An antibody Fv against ribonuclease VapC

The antibody covers a largely helical surface of ribonuclease VapC, where hydrophobic side chains lie among lysines, arginines and acidic residues. All the structures and binding effects described here are predicted by computer, and none is a laboratory measurement.

The target sequence is: MSVAYVDANVFVYAFLKTKRALQPHEVKIKDAAKKIVTRINEGEKVVTSVVHFSEICNILDDYLPIEEALLIERGLLFRENILICDVSKDDYLKAVSVAEDQSVGINDALAYVLMKKRAIQKVYSFDKDFDAFADIRRTIE

The starting design is: VH: QVQLVQSGGGVVQPGRSLKLSCLASGYTIDEEQMNWVKQRPGRGLEWIGRISGSEGSTHYNQDFKDRFTISRDKSKNTLYLQMNSLRPEDTAVYYCARGDLLGRLDWGQGTLVTVSS VL: DIQMTQSPSTLSASVGDRVTITCKASENLYGYLSWYQQKPGKAPKLLIYGSSLLETGVPSRFSGSGSGTDFTLTISSLQPDDFATYYCGQAMFPPLTFGQGTKVEVK

Modelled complex:
Amino acid sequence: MSVAYVDANVFVYAFLKTKRALQPHEVKIKDAAKKIVTRINEGEKVVTSVVHFSEICNILDDYLPIEEALLIERGLLFRENILICDVSKDDYLKAVSVAEDQSVGINDALAYVLMKKRAIQKVYSFDKDFDAFADIRRTIE
Amino acid sequence: QVQLVQSGGGVVQPGRSLKLSCLASGYTIDEEQMNWVKQRPGRGLEWIGRISGSEGSTHYNQDFKDRFTISRDKSKNTLYLQMNSLRPEDTAVYYCARGDLLGRLDWGQGTLVTVSS
Amino acid sequence: DIQMTQSPSTLSASVGDRVTITCKASENLYGYLSWYQQKPGKAPKLLIYGSSLLETGVPSRFSGSGSGTDFTLTISSLQPDDFATYYCGQAMFPPLTFGQGTKVEVK
């Protein structure tokens, strides 16, 4: 079975709490994110990066009580089925070129660079910028 | 507000079958995990199994796998426990419980099943 | 399977006492340990999750601590409503497992 790359927003949408009633489209996004994270929590193998992990941490630390944020972050670090890749300056040099060519943000381009390096063709992400890459498939399922 | 309302219990004879229901409200049952837990009188808590994910993946405690089946009906937002070939030691309160992403369990009120002649 | 062992099995205490219950897991839980209170005829009620996080509506006299495999539930000043059975449990790593329970009863 092919392994999927997982974008930071999947974990963010799954764990963030809202203080207001969610609109129907927001409910669908949160439900989809929770279903993906449920599969990961039950053993689905996924890949992300230290950069996307840092993004998760920054957002969770800002919006959740710190003890709850640390619980989630610890869980992501210790799960053997979540591979958190290191990122090099060389990876970012390639990502800059990709970002320029496709007019996407550098960290979306970085995810693409890491996916190519590992022969990963599927990404879990709510960011439609990944649709710019014809050789990968973005899914929210 | 999340709520789990259980039904389907009662007194049955050994060897018979019984199907327990757990109606969820305030969330969709395929978002997270749904569990069944057994508690015999004066005893601790014993996990039976769970169903989770959009595909309905199941995990069972091996002690129950051959006689008990967990299923759900997404259109009715209802979880089920099918219990076959019931024995007197199956006499217990059965709880459904929602498991979330933080490892918390939120419990239904429980359903008593009594297996006796 | 992750085994959960509670100590003590039974505890006699008076109102106002500090009560401490321990739970040992056979494997690292990464902090994913919950504590439940159960009174006769009632479903378990979540008190603490993430080893130390207090569930909404639970009195502040309840606290949890611990990491890795060793966890503690503390009631700082026991109240009449606190005489019950307490369970530690983990619901993150199948099969889900629970401690055998600690009955806190009137001295």
């Amino acid at each position: 079975m092919s392994v999927a790359y997982v974008d930071a927003n999947v974990f963010v949408y799954a764990f963030l709490k809202t203080k207001r009633a969610l609109q129907p489209h927001e409910v669908k996004i949160k439900d989809a994110a929770k279903k993906i994270v449920t599969r990961i929590n039950e053993g689905e193998k996924v890949v992300t990066s230290v950069v996307h992990f840092s993004e998760i941490c920054n957002i969770l630390d800002d919006y959740l009580p710190i003890e709850e944020a640390l619980l989630i972050e610890r869980g992501l670090l210790f799960r053997e089925n979540i591979l958190i890749c290191d990122v090099s300056k060389d990876d970012y040099l390639k990502a800059v070129s990709v970002a320029e060519d496709q007019s996407v943000g550098i960290n979306d381009a970085l995810a693409y660079v890491l996916m190519k390096k590992r022969a990963i063709q599927k990404v879990y992400s709510f960011d439609k910028d990944f649709d710019a890459f014809a050789d990968i498939r973005r899914t929210i399922e | 507000q999340v709520q789990l309302v259980q039904s389907g219990g009662g007194v049955v004879q050994p060897g018979r079958s019984l199907k327990l229901s757990c109606l969820a409200s305030g969330y969709t049952i395929d978002e997270e995990q749904m569990n069944w837990v057994k508690q015999r009188p004066g005893r601790g808590l014993e996990w039976i199994g769970r169903i989770s994910g959009s595909e309905g993946s199941t995990h069972y405690n091996q002690d129950f796998k051959d006689r008990f089946t967990i299923s759900r009906d997404k259109s009715k937002n209802t979880l089920y426990l099918q219990m076959n070939s019931l024995r007197p030691e199956d006499t217990a309160v059965y709880y459904c419980a929602r498991g979330d992403l933080l490892g918390r369990l939120d419990w239904g009120q429980g359903t008593l099943v009594t297996v006796s002649s | 399977d992750i085994q959960m062992t509670q100590s003590p099995s039974t505890l006699s205490a008076s109102v106002g006492d500090r009560v401490t219950i321990t739970c040992k897991a056979s494997e690292n839980l990464y902090g994913y340990l919950s504590w439940y209170q159960q009174k006769p005829g009632k479903a378990p009620k979540l008190l603490i999750y993430g080893s130390s996080l207090l569930e909404t509506g639970v009195p502040s006299r309840f606290s949890g601590s611990g990491s890795g495999t060793d966890f503690t539930l503390t009631i700082s000043s026991l109240q009449p409503d606190d005489f019950a059975t307490y369970y530690c449990g983990q619901a993150m790593f199948p099969p889900l497992t629970f401690g055998q329970g600690t009955k806190v009863e009137v001295k």

Binder residues are marked HC or LC, for heavy or light chain, and unmarked residues are the target's. Numbering runs sequentially along each chain and follows no antibody scheme. Each candidate is made from, and compared with, the best design so far, called the template.

At the outset, HC Gln33 hydrogen-bonds to Glu42, HC Leu101 in CDR-H3 rests on Phe15 and Val37, and LC Tyr32 lies against Leu71 and Gly75. Should we expect HC Gln33 to Lys, HC Leu101 to Ile and LC Tyr32 to Ile to keep, gain or lose binding? They are likely to lose a great deal. No reliable pose emerges, so contacts cannot tell us which substitution is responsible.

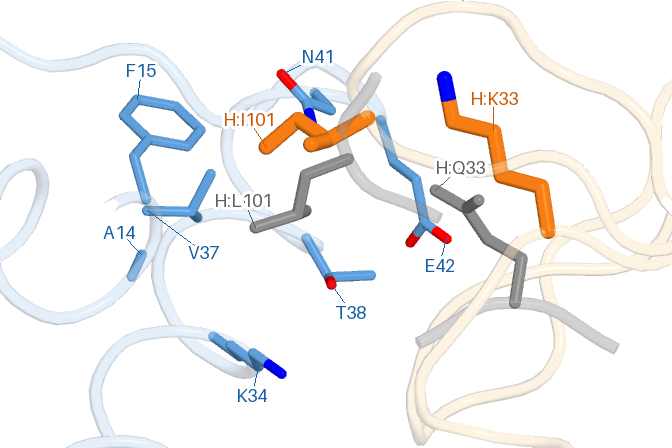
HC Leu101 to Ile and HC Gln33 to Lys near the target's Phe15, Val37 and Glu42, with old side chains gray, new ones orange and target residues blue. The close-ups each come from a single predicted structure, whose polar contacts are dashed; some don't hold up in repeat predictions, and the text doesn't count them.

HC Ser54 has no steady partner, while LC Tyr30 leans on Arg74 and Phe78. Do HC Ser54 to Asn, HC Leu101 to His and LC Tyr30 to Asp strengthen or weaken the complex? They are predicted to weaken it greatly. The binder cannot be placed with confidence, perhaps because two hydrophobic contacts turn polar at once.

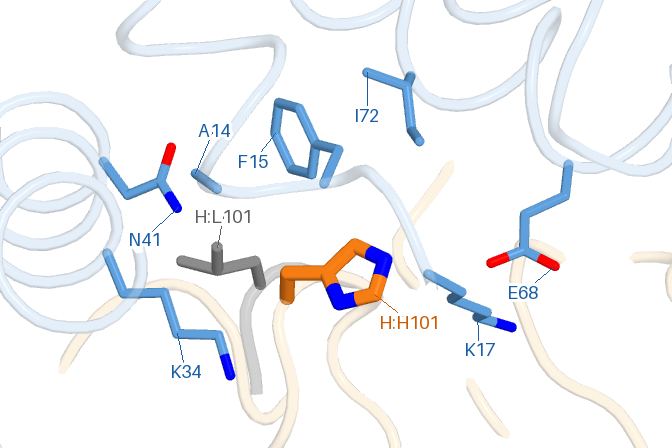
HC Leu101 to His near Phe15, Lys34 and Ile72.

What is the net effect of HC Leu101 to His alone, at the contact with Phe15 and Val37? A large net loss in predicted binding. Histidine touches Phe15 and Ile72 but leaves Val37, and neighbouring HC Leu102 loses Phe15. A flat, polar ring probably fits this greasy patch poorly.

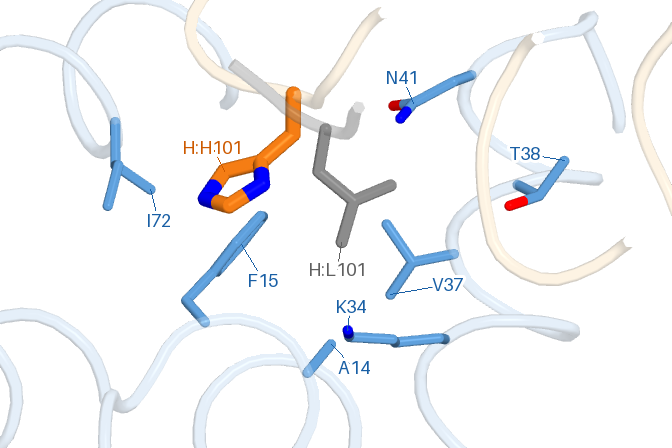
HC Leu101 to His with Phe15, Val37 and Ile72.

HC Gly53 only grazes Thr38. What should we expect from HC Gly53 to Phe, together with HC Leu101 to Asp and LC Tyr30 to Arg at the two hydrophobic contacts? Binding is likely to be severely impaired. There is no trustworthy pose to inspect, though burying a carboxylate against Phe15 would plausibly be costly.

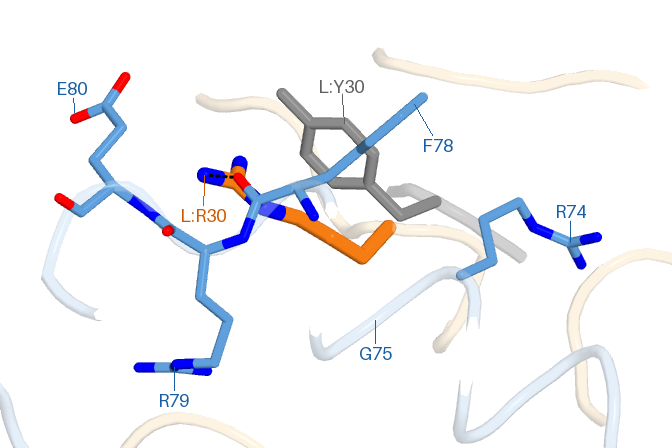
LC Tyr30 to Arg beside Arg74, Phe78 and Arg79.

HC Asp30 forms a salt bridge with Lys35, HC Glu31 sits by Asp31 and bonds through the backbone to Thr38, and LC Leu53 lies against Glu67 and Glu68. What do HC Asp30 to Trp, HC Glu31 to Val and LC Leu53 to Lys do to affinity? They sharply reduce the predicted affinity. The pose is too uncertain to show why.

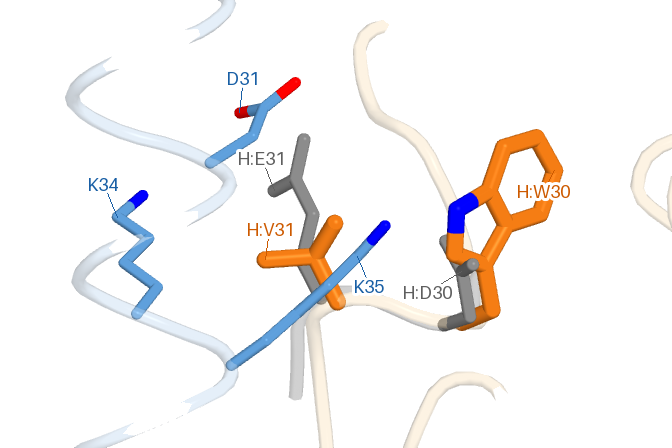
HC Glu31 to Val and HC Asp30 to Trp, laid onto the template's pose near Asp31, Lys34 and Lys35.

LC Met92 in CDR-L3 just brushes Arg79. Does LC Met92 to Phe improve or spoil binding when joined by HC Asp30 to Ser, at the Lys35 bridge, and LC Tyr30 to Pro, beside Arg74 and Phe78? The combination is predicted to improve it and becomes the template. The phenylalanine settles against Gly75, Phe78 and Arg79, with a backbone hydrogen bond to Arg79. Proline keeps the tyrosine's contacts and adds Gly75, serine gives up the bridge, and HC Gln33 shifts from Glu42 to Thr38. Fuller coverage around Phe78 may explain the gain, but no substitution can be credited alone.

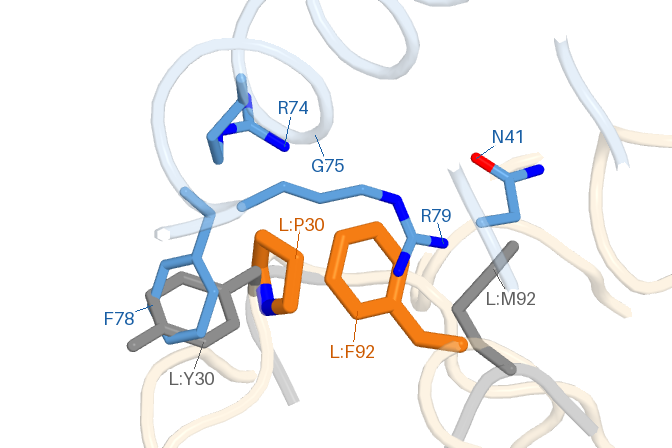
LC Tyr30 to Pro and LC Met92 to Phe around Arg74, Gly75, Phe78 and Arg79.

Now HC Gly53 skims Lys35, HC His59 rests on Glu42, and LC Gly50 skims Leu71. Will HC Gly53 to Asp, HC His59 to Lys and LC Gly50 to Phe keep, gain or lose binding? A heavy loss is expected. Aspartate meets Lys35 and phenylalanine meets Leu71 and Ile72, but the new lysine scarcely reaches Glu42. LC Tyr32 loses its packing and hydrogen bond with Leu71, so the added ring may be crowding out a useful neighbour.

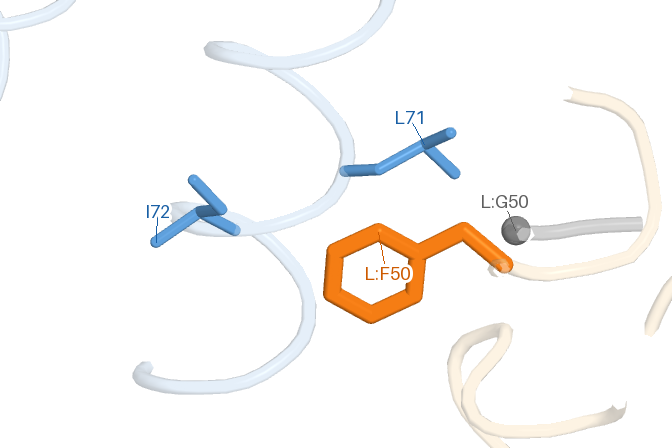
LC Gly50 to Phe beside Leu71 and Ile72.

Does LC Gly50 to Pro, alone at that faint Leu71 contact, strengthen or weaken the complex? It weakens the modelled complex considerably. Proline does press against Leu71, so the contacts don't explain the result. CDR-L2 may need glycine's small size or backbone freedom.

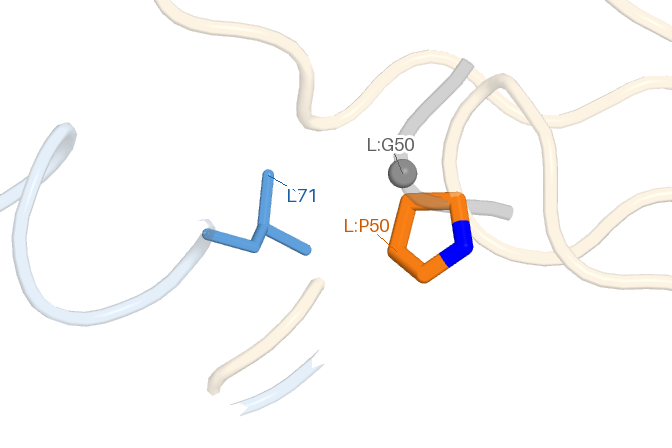
LC Gly50 to Pro beside Leu71.

In this template HC Glu31 lightly touches Val27, Asp31 and Lys34, HC Ser54 hydrogen-bonds to Lys35, and HC Leu101 covers Ala14, Phe15 and Val37. What is the net effect of HC Glu31 to Lys, HC Ser54 to Tyr and HC Leu101 to Gln? A large predicted loss. Yet lysine bridges to Asp31, tyrosine lies on Lys35, and glutamine hydrogen-bonds to Thr38, Asn41 and the Lys34 backbone. Glutamine also leaves Ala14 and Val37, and polar bonds, which must compete with water, may not repay that packing.

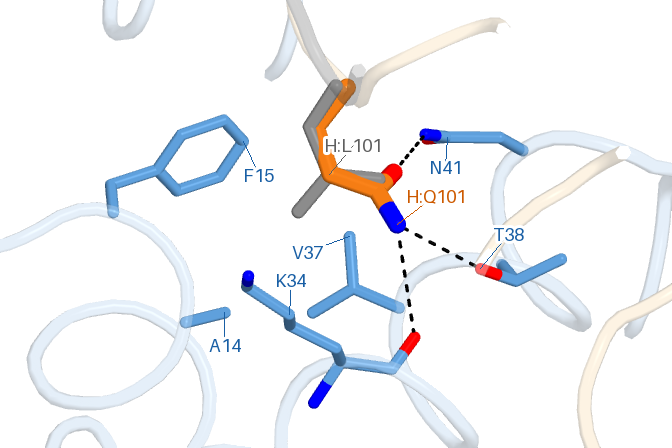
HC Leu101 to Gln among Phe15, Lys34, Val37, Thr38 and Asn41.

LC Leu29 grazes Phe78, LC Pro30 sits on Arg74, Gly75 and Phe78, and LC Leu53 meets Glu67 and Glu68. How should LC Leu29 to Phe, LC Pro30 to Leu and LC Leu53 to Asp compare with the template? Binding is likely to be far poorer. No dependable pose results, although an aspartate facing two glutamates could well be repelled.

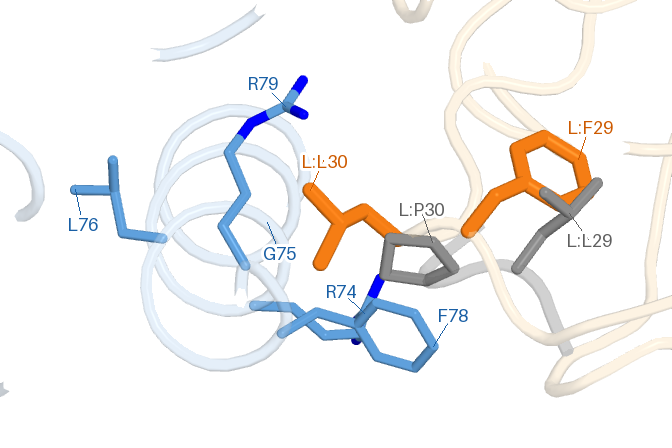
LC Pro30 to Leu and LC Leu29 to Phe, laid onto the template's pose near Arg74 and Phe78.

HC Leu102 contacts Phe15, Glu68 and Ile72, while HC Ser52 hardly reaches Thr38 and LC Gly31 brushes Leu71 and Arg74. What do HC Ser52 to Gly, HC Leu102 to Gly and LC Gly31 to Asn do to affinity? The computed affinity falls steeply. The placement is uncertain, but removing the leucine presumably leaves a hydrophobic gap.

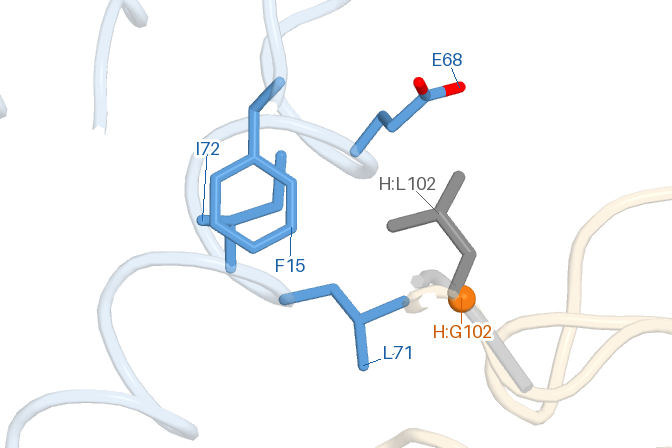
HC Leu102 to Gly, laid onto the template's pose near Phe15, Glu68 and Ile72.

HC Gly103 makes no lasting contact with the target. Does HC Gly103 to Tyr improve or spoil binding? It seems to do neither in the prediction, and the template stays. Tyrosine hydrogen-bonds to Asn41 and Arg79, but HC Gln33 trades Thr38 for Glu42 and LC Pro30 slips off Gly75. Gains and losses may simply cancel.

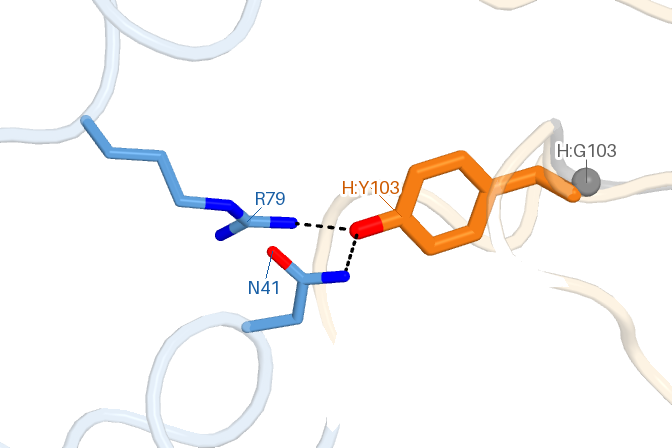
HC Gly103 to Tyr with Asn41 and Arg79.

HC Gln33, in CDR-H1, hydrogen-bonds to Thr38. Is HC Gln33 to Ala expected to keep, gain or lose binding? It is likely to gain, and this candidate becomes the template. Alanine scarcely touches Thr38 and Glu42, but HC Ser30 now bonds to Lys35. HC Glu31 takes over a Lys34 salt bridge from HC Glu32 and regains its backbone bond to Thr38. The smaller side chain probably lets the loop seat better against the helix.

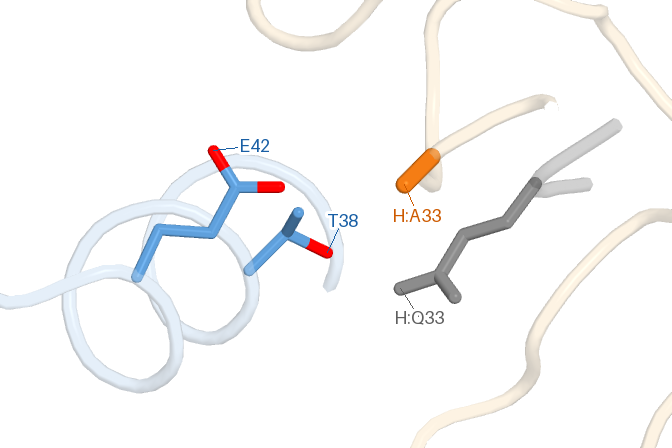
HC Gln33 to Ala beside Thr38 and Glu42.

HC Ser30 has its bond to Lys35, HC Arg98 sits near the like-charged Lys34, and LC Gly50 still skims Leu71. Do HC Ser30 to Ala, HC Arg98 to Leu and LC Gly50 to Val strengthen or weaken the complex? They are predicted to weaken it greatly. Without a credible pose the cause is open, though the loss fits the earlier replacements of LC Gly50.

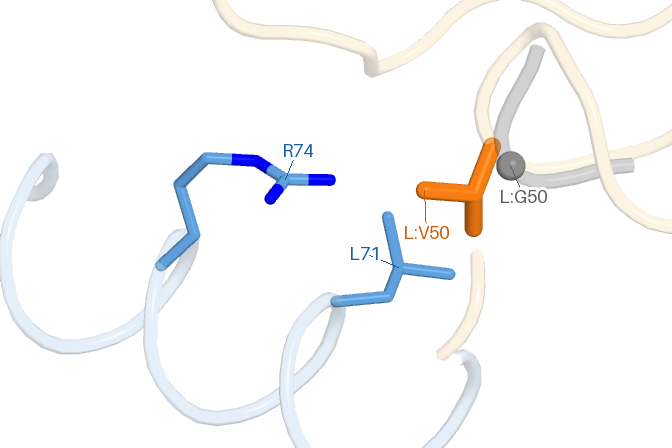
LC Gly50 to Val, laid onto the template's pose near Leu71 and Arg74.

What is the net effect of LC Leu53 to Gly, where leucine lies across Glu67 and Glu68? A large net loss in modelled binding. Glycine makes no steady contact, and CDR-H1 rearranges its bonds to Lys34 and Lys35. Glutamates have nonpolar stems, and covering them seems to matter, which would also fit the losses in candidates carrying lysine or aspartate here.

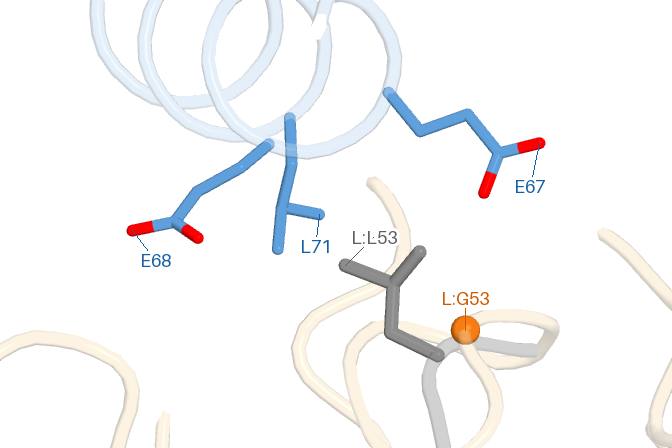
LC Leu53 to Gly beside Glu67, Glu68 and Leu71.

HC Leu101 now touches Ala14, Phe15, Lys34 and Val37. How should HC Leu101 to Ile compare with the template? Binding is likely to be comparable, and the template stays. Isoleucine keeps Ala14, Phe15 and Val37 and adds a backbone bond to Asn41, while HC Leu102 loses Glu68. Either aliphatic shape seems to serve, suggesting that the first candidate suffered from its other substitutions, although its template differed.

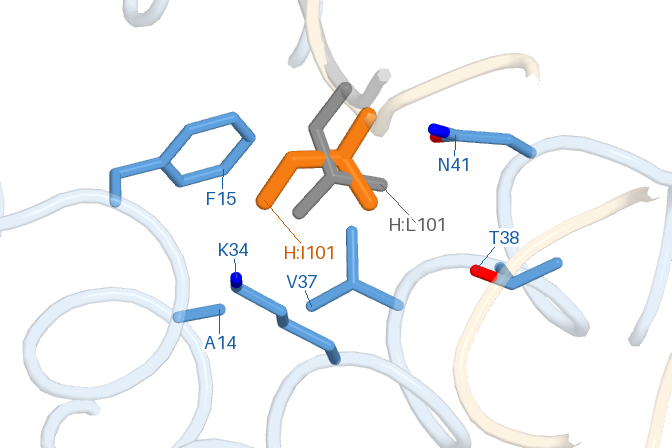
HC Leu101 to Ile with Ala14, Phe15, Val37 and Asn41.

The best design carries HC Asp30 to Ser, HC Gln33 to Ala, LC Tyr30 to Pro and LC Met92 to Phe. It is predicted to bind far better than the start, with a confidently modelled interface.

Its sequence is: VH: QVQLVQSGGGVVQPGRSLKLSCLASGYTISEEAMNWVKQRPGRGLEWIGRISGSEGSTHYNQDFKDRFTISRDKSKNTLYLQMNSLRPEDTAVYYCARGDLLGRLDWGQGTLVTVSS VL: DIQMTQSPSTLSASVGDRVTITCKASENLPGYLSWYQQKPGKAPKLLIYGSSLLETGVPSRFSGSGSGTDFTLTISSLQPDDFATYYCGQAFFPPLTFGQGTKVEVK

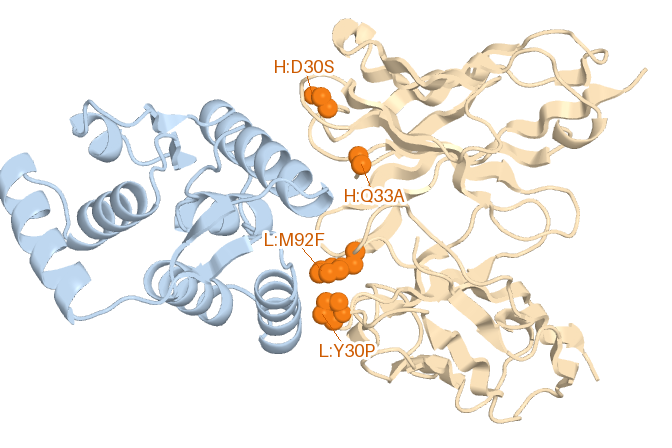
The whole final complex, with the target pale blue, the binder pale orange and side chains that differ from the start as orange spheres.

What, then, does this target want? The predictions favor leucine or isoleucine at HC 101 against Phe15 and Val37, with HC Leu102 beside it and LC Leu53 across Glu67 and Glu68. They favor covering the helix from Leu71 to Phe78 with LC Tyr32, LC Pro30 and LC Phe92, the last two tested as part of a group. A small side chain at HC 33 is preferred, apparently letting HC Ser30 and HC Glu31 engage Lys35 and Lys34, while HC Arg50 pairs with Glu42. They disfavor polar or charged residues at HC 101, replacing LC Gly50, and stripping the side chain from LC 53. Extra hydrogen bonds alone do not assure better predicted binding, especially when hydrophobic packing is given up for them.